Q: Which surface of the target does the binder cover? The target is a bacterial heme-binding protein: MLELHSLGLEEAMQAIAAGEAAAARLGLPMAFAVADVSAELIAATRMDGGHPRLLRHSIRKAYTSATMCRNTLWFRRDLEDRLGNLEQWGDPELTTLPGGLVVRSDRGFVGAVGASGGGDKDEEVAHIMVRAMGFEPLIDPRGPAGPES

The binder is an antibody Fv, starting from these heavy (HC) and light (LC) variable domains: VH: DVQLQESGPSLVKPSQTLSLTCSVTGDSRTFVYWSWIRKFPGNRLEYMGFVDSNGRTYYNPSLKSRISITRDTSKNQYYLDLNSVTTEDTATYYCANGQLTYWGQGTLVTVSA VL: DIVLTQSPATLSVTPGNSVSLSCRASQSISSFLHWYQQKSHESPRLLIKYADELDSGIPSRFSGSGSGTDFTLSINSVETEDFGMYFCQQFYDAPFTFGGGTKLEIK

Here is the predicted structure of the unmutated complex.
Amino acid sequence: MLELHSLGLEEAMQAIAAGEAAAARLGLPMAFAVADVSAELIAATRMDGGHPRLLRHSIRKAYTSATMCRNTLWFRRDLEDRLGNLEQWGDPELTTLPGGLVVRSDRGFVGAVGASGGGDKDEEVAHIMVRAMGFEPLIDPRGPAGPES
Amino acid sequence: DVQLQESGPSLVKPSQTLSLTCSVTGDSRTFVYWSWIRKFPGNRLEYMGFVDSNGRTYYNPSLKSRISITRDTSKNQYYLDLNSVTTEDTATYYCANGQLTYWGQGTLVTVSA
Amino acid sequence: DIVLTQSPATLSVTPGNSVSLSCRASQSISSFLHWYQQKSHESPRLLIKYADELDSGIPSRFSGSGSGTDFTLSINSVETEDFGMYFCQQFYDAPFTFGGGTKLEIK
């Protein structure tokens, strides 16, 4: 019997509200997305003044992080190191842009978030979104000197 | 709230394995990384590594294959093993969560003959 | 590894005066920097999260600023309990690294 733990609408709306507040403090119109444990979209928003592509990017970041079970920065590095190139995966919804974060609990993977429109601040805003749901944001364990088997 | 507490020997001989336990009490349901840090004499701090909720590990390259971090979820404990220690491994050892926002009180481990 | 350089190494101050402590990163770390206070025989105490977010229970005389490579911890009207070591720490990329510390001491 399979038991799943997932983000729901309540968590998604908490994350989005925090992302919008962070974007307002930065003075940047941004877009946000939250995906569940199955990589299905729960909610997505775009602030007024944000280019429509920002919403698409946020959705793809959340989708990628949930589907690949890793932050979009990890996915980019893993492609460079060992997973081949993006074309080989054959999924046009995958992205390597920063700002997609997995969400995990002590019970394992529960979903993902995505943030776009902040440039270098996308990652920071995505961290704020994860913390707002009450979870610890994951740091890439395979940074420049990542683990070897 | 959440509390972390280190335990283990305070004295280890060179070439032996340093083994420490971190016990976690309180509500740690949001923790996903469990980290070890050490502070050398002279106030230098070094991040040693972590274990995550899936059992995956990250180890600082400076420690290479000498380090092992493991977790027992049934006891809400995690462990540091540091092999082949030298006097240069004398330090205060701390356990912490992944964002280093919660720290244990630390335990001094001296490596000497 | 990302190197964090703290300056000055020692800062002597008369209580009541204000001070600023510097932390400089060898590459951009966005705002992924924490500030800690450590007094003798104690564990590090988190002061500032994410460069500028005051941790719960920390007096408002502490503040943080900066992004990218240059970060500042400010203490307005230093009190006697503020003397001790101060460390910055980056969590942008592993391994996480710490600055060498600034000792705040009574003048």

A: The site spans a helix near the target's C-terminus, the long loop that follows it, and a neighbouring strand and turn. All structures and binding outcomes here are computed, not measured. Numbering runs sequentially along each chain, with no antibody scheme. The starting design, our initial working design, has no reliably predicted position on the target.

Q: What is the expected binding outcome of HC Y33I + HC Y58K?

A: Probably diminished binding. The changes replace a CDR-H1 tyrosine with a branched aliphatic residue and a CDR-H2 tyrosine with a positive one. Neither version docks convincingly, so contacts cannot explain the decline or assign it to either change. Both are dropped.

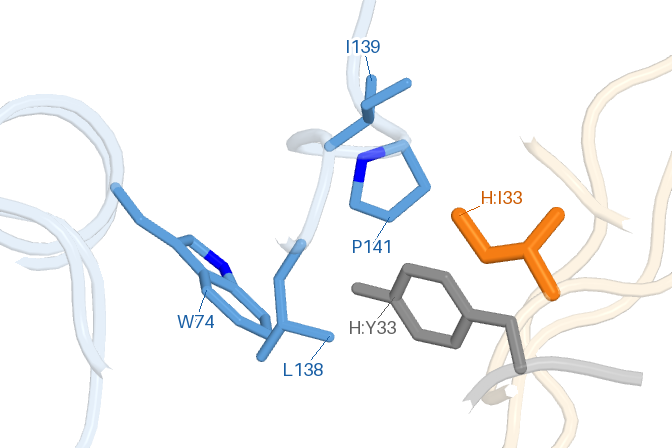
HC Y33I near target Trp74, Leu138, Ile139 and Pro141, with the old side chain gray, the new one orange and target residues blue. Dashes in these pictures mark polar contacts in a single prediction; only those that persist from model to model count as bonds in the text.

Q: I need a binder at least as good as the working design. Does HC R56K + LC A94M clear that bar?

A: Yes, it is predicted to surpass it by far, and a well-defined complex emerges. LC Met94, in CDR-L3, rests against target Ile139, while HC Lys56, in CDR-H2, finds no consistent partner. Methionine's longer hydrophobic side chain plausibly suits the isoleucine, but the changes arrive together, so neither can claim the gain. Both enter the working design.

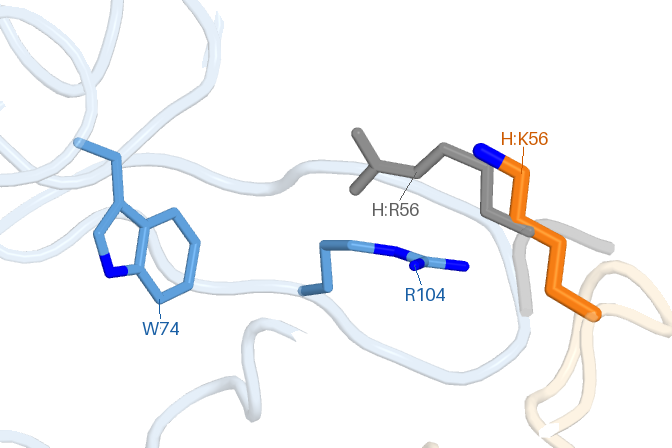
HC R56K, with target Trp74 and Arg104.

Q: What happens to binding of the target when the binder carries HC Q99E?

A: Binding probably deteriorates sharply. HC Gln99, in CDR-H3, lies against target Glu136 and Pro137, bonding through its backbone to the former and through its side chain to the latter's backbone. With glutamate, the model cannot place the binder reliably. A carboxylate cannot donate that side-chain hydrogen bond, and it may also repel Glu136. Gln99 stays.

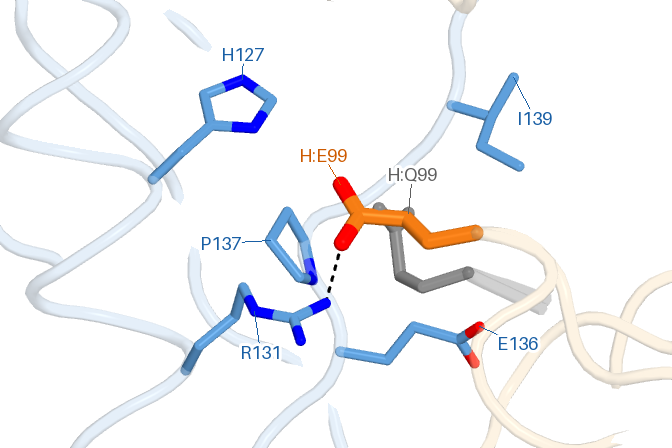
HC Q99E, with target His127, Arg131, Glu136, Pro137 and Ile139.

Q: Is binding to the target worse or better with LC Y92L?

A: Better, by prediction. LC Tyr92, in CDR-L3, leans on target Pro144, whereas the smaller leucine keeps no regular contact. The contacts do not explain the gain, though it suggests that touching this proline is dispensable. Leu92 joins the working design.

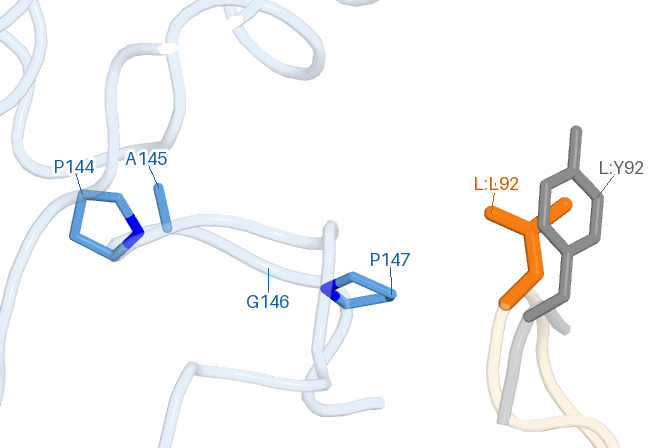
LC Y92L, with target Pro144, Ala145, Gly146 and Pro147.

Q: How would you describe the impact of HC Q99M on binding?

A: Strongly negative, most likely. Methionine keeps the backbone bond and the packing with target Glu136 but loses both the packing and the hydrogen bond with Pro137. Since it is uncharged, repulsion cannot account for both replacements here. What methionine and glutamate both lack is glutamine's hydrogen-bond donor, the likelier explanation. The change is discarded.

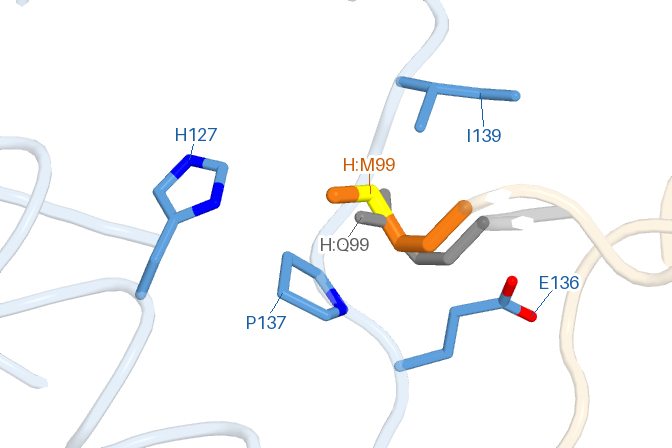
HC Q99M, with target His127, Glu136, Pro137 and Ile139.

Q: What is the expected binding outcome of HC N54D?

A: Probably diminished binding. HC Asn54, in CDR-H2, only grazes target Arg104, and aspartate turns that into a salt bridge. HC Phe31 also gains packing on target Glu136, and LC Lys49 on target Arg131. However, HC Tyr33 and Phe50 lose their contacts with target Asp140, including Tyr33's bond to its backbone. The new charge pair seems to cost more elsewhere than it brings, so Asn54 remains.

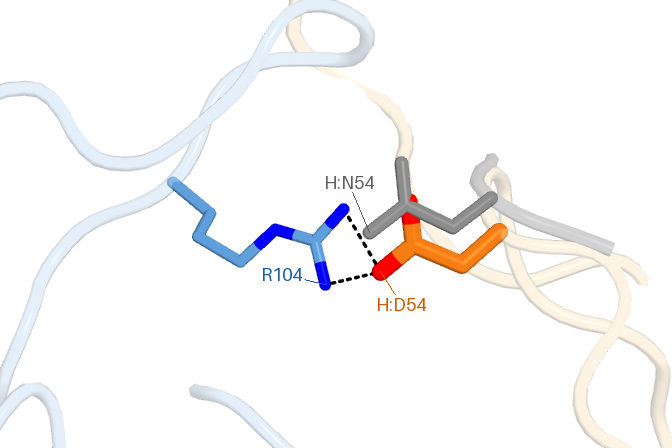
HC N54D, with target Arg104.

Q: Does HC D52Q + HC N54D at least match the working design?

A: No, it is predicted to fall far short. This moves the negative charge along CDR-H2, removing HC Asp52's salt bridge with target Arg104, and no dependable complex results. N54D alone does less harm, which suggests that losing Asp52 adds to the damage and that an acid at 54 is no substitute. Neither change is kept.

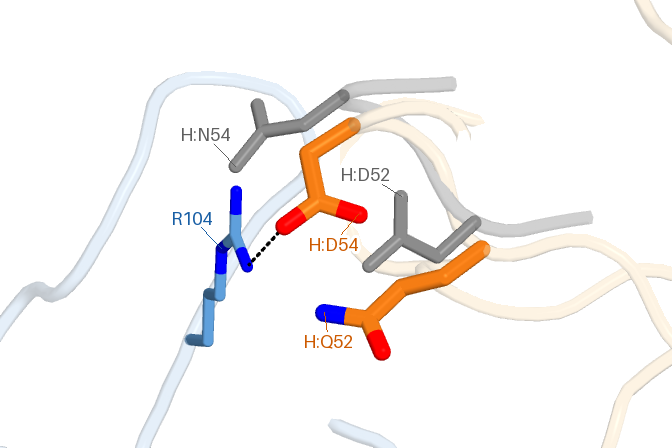
HC D52Q + HC N54D, with target Arg104.

Q: What happens to binding when the binder carries HC F31L?

A: Binding probably deteriorates. HC Phe31, in CDR-H1, brushes target Asp106 and Glu136. Leucine packs more firmly on Glu136, as does HC Asn97, and the backbone of HC Tyr33 gains a hydrogen bond to it. These added contacts leave the decline unexplained. Phe31 is retained.

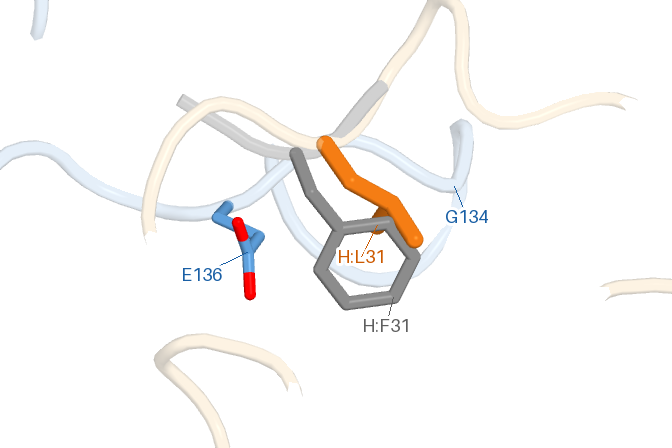
HC F31L, with target Gly134 and Glu136.

Q: Is binding worse or better with HC N97V?

A: Much worse, in the prediction. HC Asn97, at the base of CDR-H3, hydrogen-bonds to target Glu136. With valine, the binder's placement becomes uncertain. A nonpolar side chain offers the carboxylate no partner, which probably undermines this part of the interface. Asn97 stays.

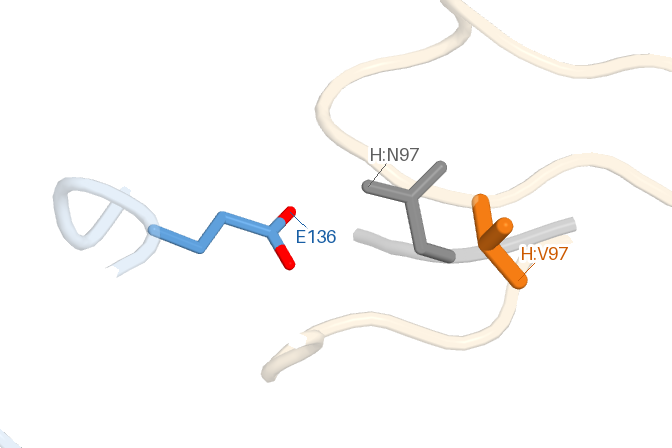
HC N97V, with target Glu136.

Q: How would you describe the impact of HC T57Y on binding?

A: Most likely very negative. The backbone of HC Thr57, in CDR-H2, hydrogen-bonds to target Arg142. Tyrosine loses that bond and merely skims target Pro141, while HC Tyr33 and Phe50 let go of target Asp140. Losing a backbone bond through a side-chain change suggests that the large ring shifts how the loops meet. Thr57 is kept.

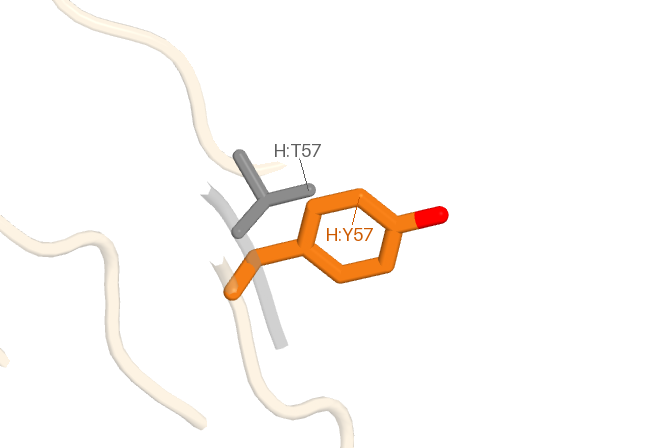
HC T57Y, with no target residue near enough to be drawn.

Q: What is the expected binding outcome of HC G98W?

A: Probably diminished binding. HC Gly98, in CDR-H3, bonds through its backbone to target Glu136. Tryptophan preserves this, spreads across target Glu136 to Ile139 and bonds to the Pro137 backbone, while HC Phe31 and Phe50 gain packing. But HC Tyr33 loses its packing on target Ile139 and its bonds to the Ile139 and Asp140 backbones. The indole seems to crowd out a more useful neighbour, so glycine remains.

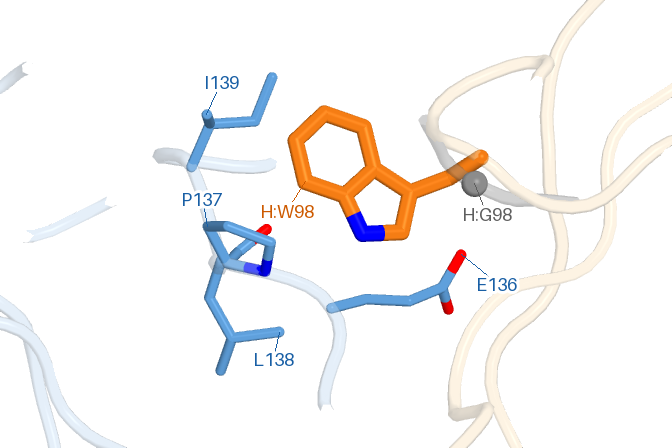
HC G98W, with target Glu136, Pro137, Leu138 and Ile139.

Q: I need at least the working design's binding. Does HC Y33F deliver it?

A: No, it is expected to fall far short. HC Tyr33 lies along target Leu138, Ile139 and Asp140 and hydrogen-bonds to the backbone of the latter two. Phenylalanine lacks only the hydroxyl, yet yields no trustworthy complex. That points to the polar group as essential to what tyrosine does here. The change is dropped.

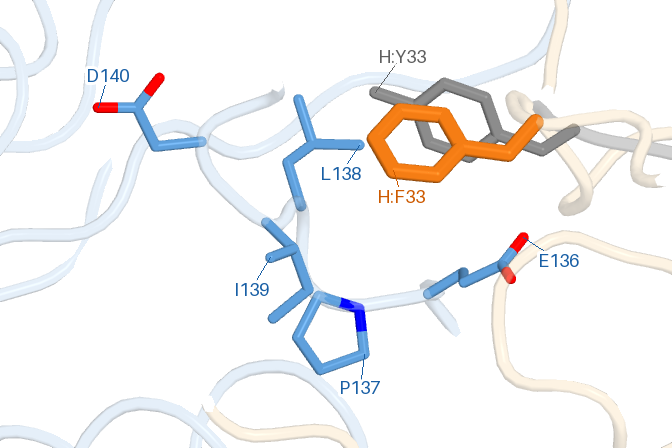
HC Y33F, with target Glu136, Pro137, Leu138, Ile139 and Asp140.

Q: What happens to binding when the binder carries HC N54W?

A: Binding probably deteriorates greatly. Asparagine has only a glancing contact with target Arg104, but with tryptophan the binder no longer settles in a clear position. Bulk may be the trouble, although similarly sized aspartate also fares worse, so the CDR-H2 turn may need a residue both small and neutral. Asn54 stays.

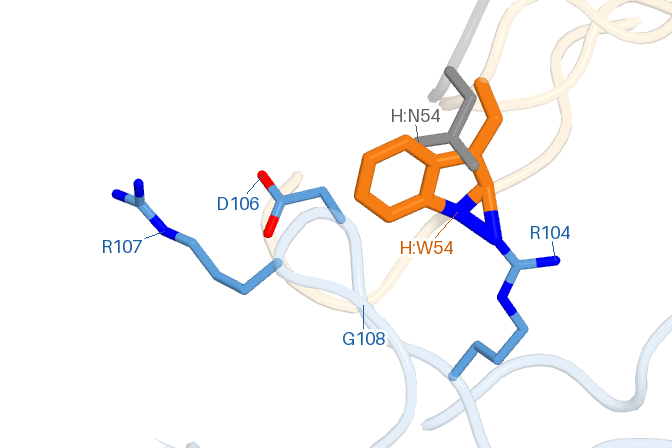
HC N54W, with target Arg104, Asp106, Arg107 and Gly108.

Q: Is binding worse or better with HC R29I + HC Y58N?

A: Far worse, as modelled. HC Arg29, in CDR-H1, makes a backbone-to-backbone hydrogen bond with target Asp106, and HC Tyr58, in CDR-H2, lightly touches target Arg142. The variant has no reliable docked arrangement. Isoleucine might disturb that backbone pairing, or the lost ring might matter; the two cannot be separated. Both changes are discarded.

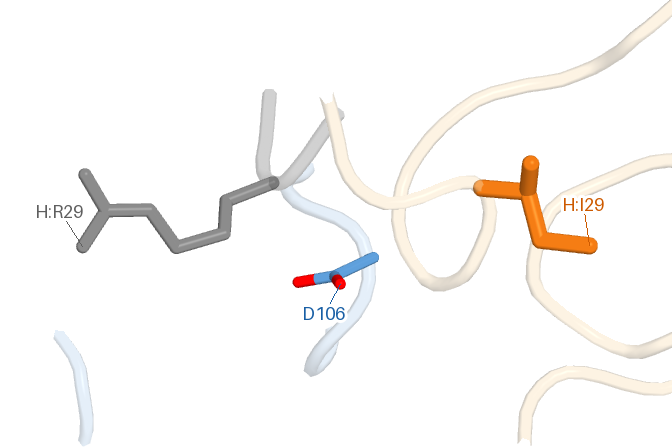
HC R29I beside target Asp106, with the variant superimposed on the earlier design's pose.

Q: How would you describe the impact of HC Y33Q on binding?

A: Positive, most likely. Like tyrosine, glutamine packs on target Leu138 and Ile139 and hydrogen-bonds to the Ile139 backbone, but it gives up Asp140. HC Phe50 moves from target Asp140 to Pro141, and HC Asn97 gains packing on target Glu136. HC Ser53 loses its packing on target Asp106, and HC Lys56 loses a salt bridge it has by now formed with Asp140.

Set beside phenylalanine, and more loosely the earlier isoleucine, this suggests that position 33 needs a polar group reaching the Ile139 backbone, while the ring and the Asp140 contacts are optional. Why glutamine outdoes tyrosine is less clear. Gln33 enters the working design.

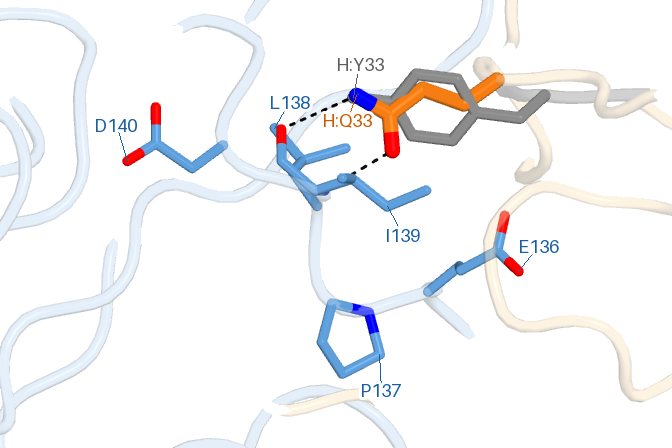
HC Y33Q, with target Glu136, Pro137, Leu138, Ile139 and Asp140.

Q: Which design comes out best overall?

A: The one carrying HC Y33Q + HC R56K + LC Y92L + LC A94M. It has a confidently modelled interface and is predicted to bind far better than the start: VH: DVQLQESGPSLVKPSQTLSLTCSVTGDSRTFVQWSWIRKFPGNRLEYMGFVDSNGKTYYNPSLKSRISITRDTSKNQYYLDLNSVTTEDTATYYCANGQLTYWGQGTLVTVSA VL: DIVLTQSPATLSVTPGNSVSLSCRASQSISSFLHWYQQKSHESPRLLIKYADELDSGIPSRFSGSGSGTDFTLSINSVETEDFGMYFCQQFLDMPFTFGGGTKLEIK

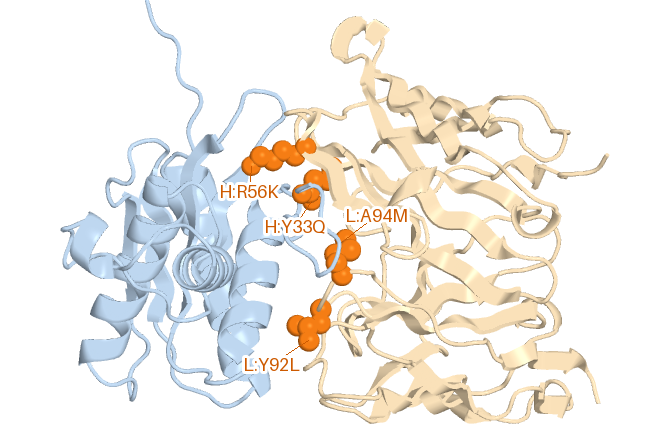
The whole final complex, with the target pale blue, the binder pale orange and side chains that differ from the start as orange spheres.

Q: What does this target want from a binder?

A: The predictions favor polar recognition of the target loop from Glu136 to Ile139. HC Asn97 and the backbones of HC Gly98 and Gln99 bond to Glu136, while the amides of HC Gln99 and Gln33 reach the Pro137 and Ile139 backbones. Hydrophobic HC Phe50, LC Met94 and LC Phe96 gather around Ile139.

To one side, target Arg104 takes an acid at HC 52 and a hydrogen bond from HC Ser53, and HC Arg29 pairs with the backbone of target Asp106. On the target helix, LC Ser31 and Ser67 bond to Lys121, LC Phe32 and Tyr50 pack on His127, and LC Glu53 pairs with Arg131, though no step tests these helix contacts directly.

The predictions argue against removing the hydrogen-bond donors at HC 33, 97 or 99, moving the acid from HC 52 to 54, or placing large rings at HC 54, 57 or 98. They favor preserving the bonds to the target's backbone and Glu136 over simply adding contacts.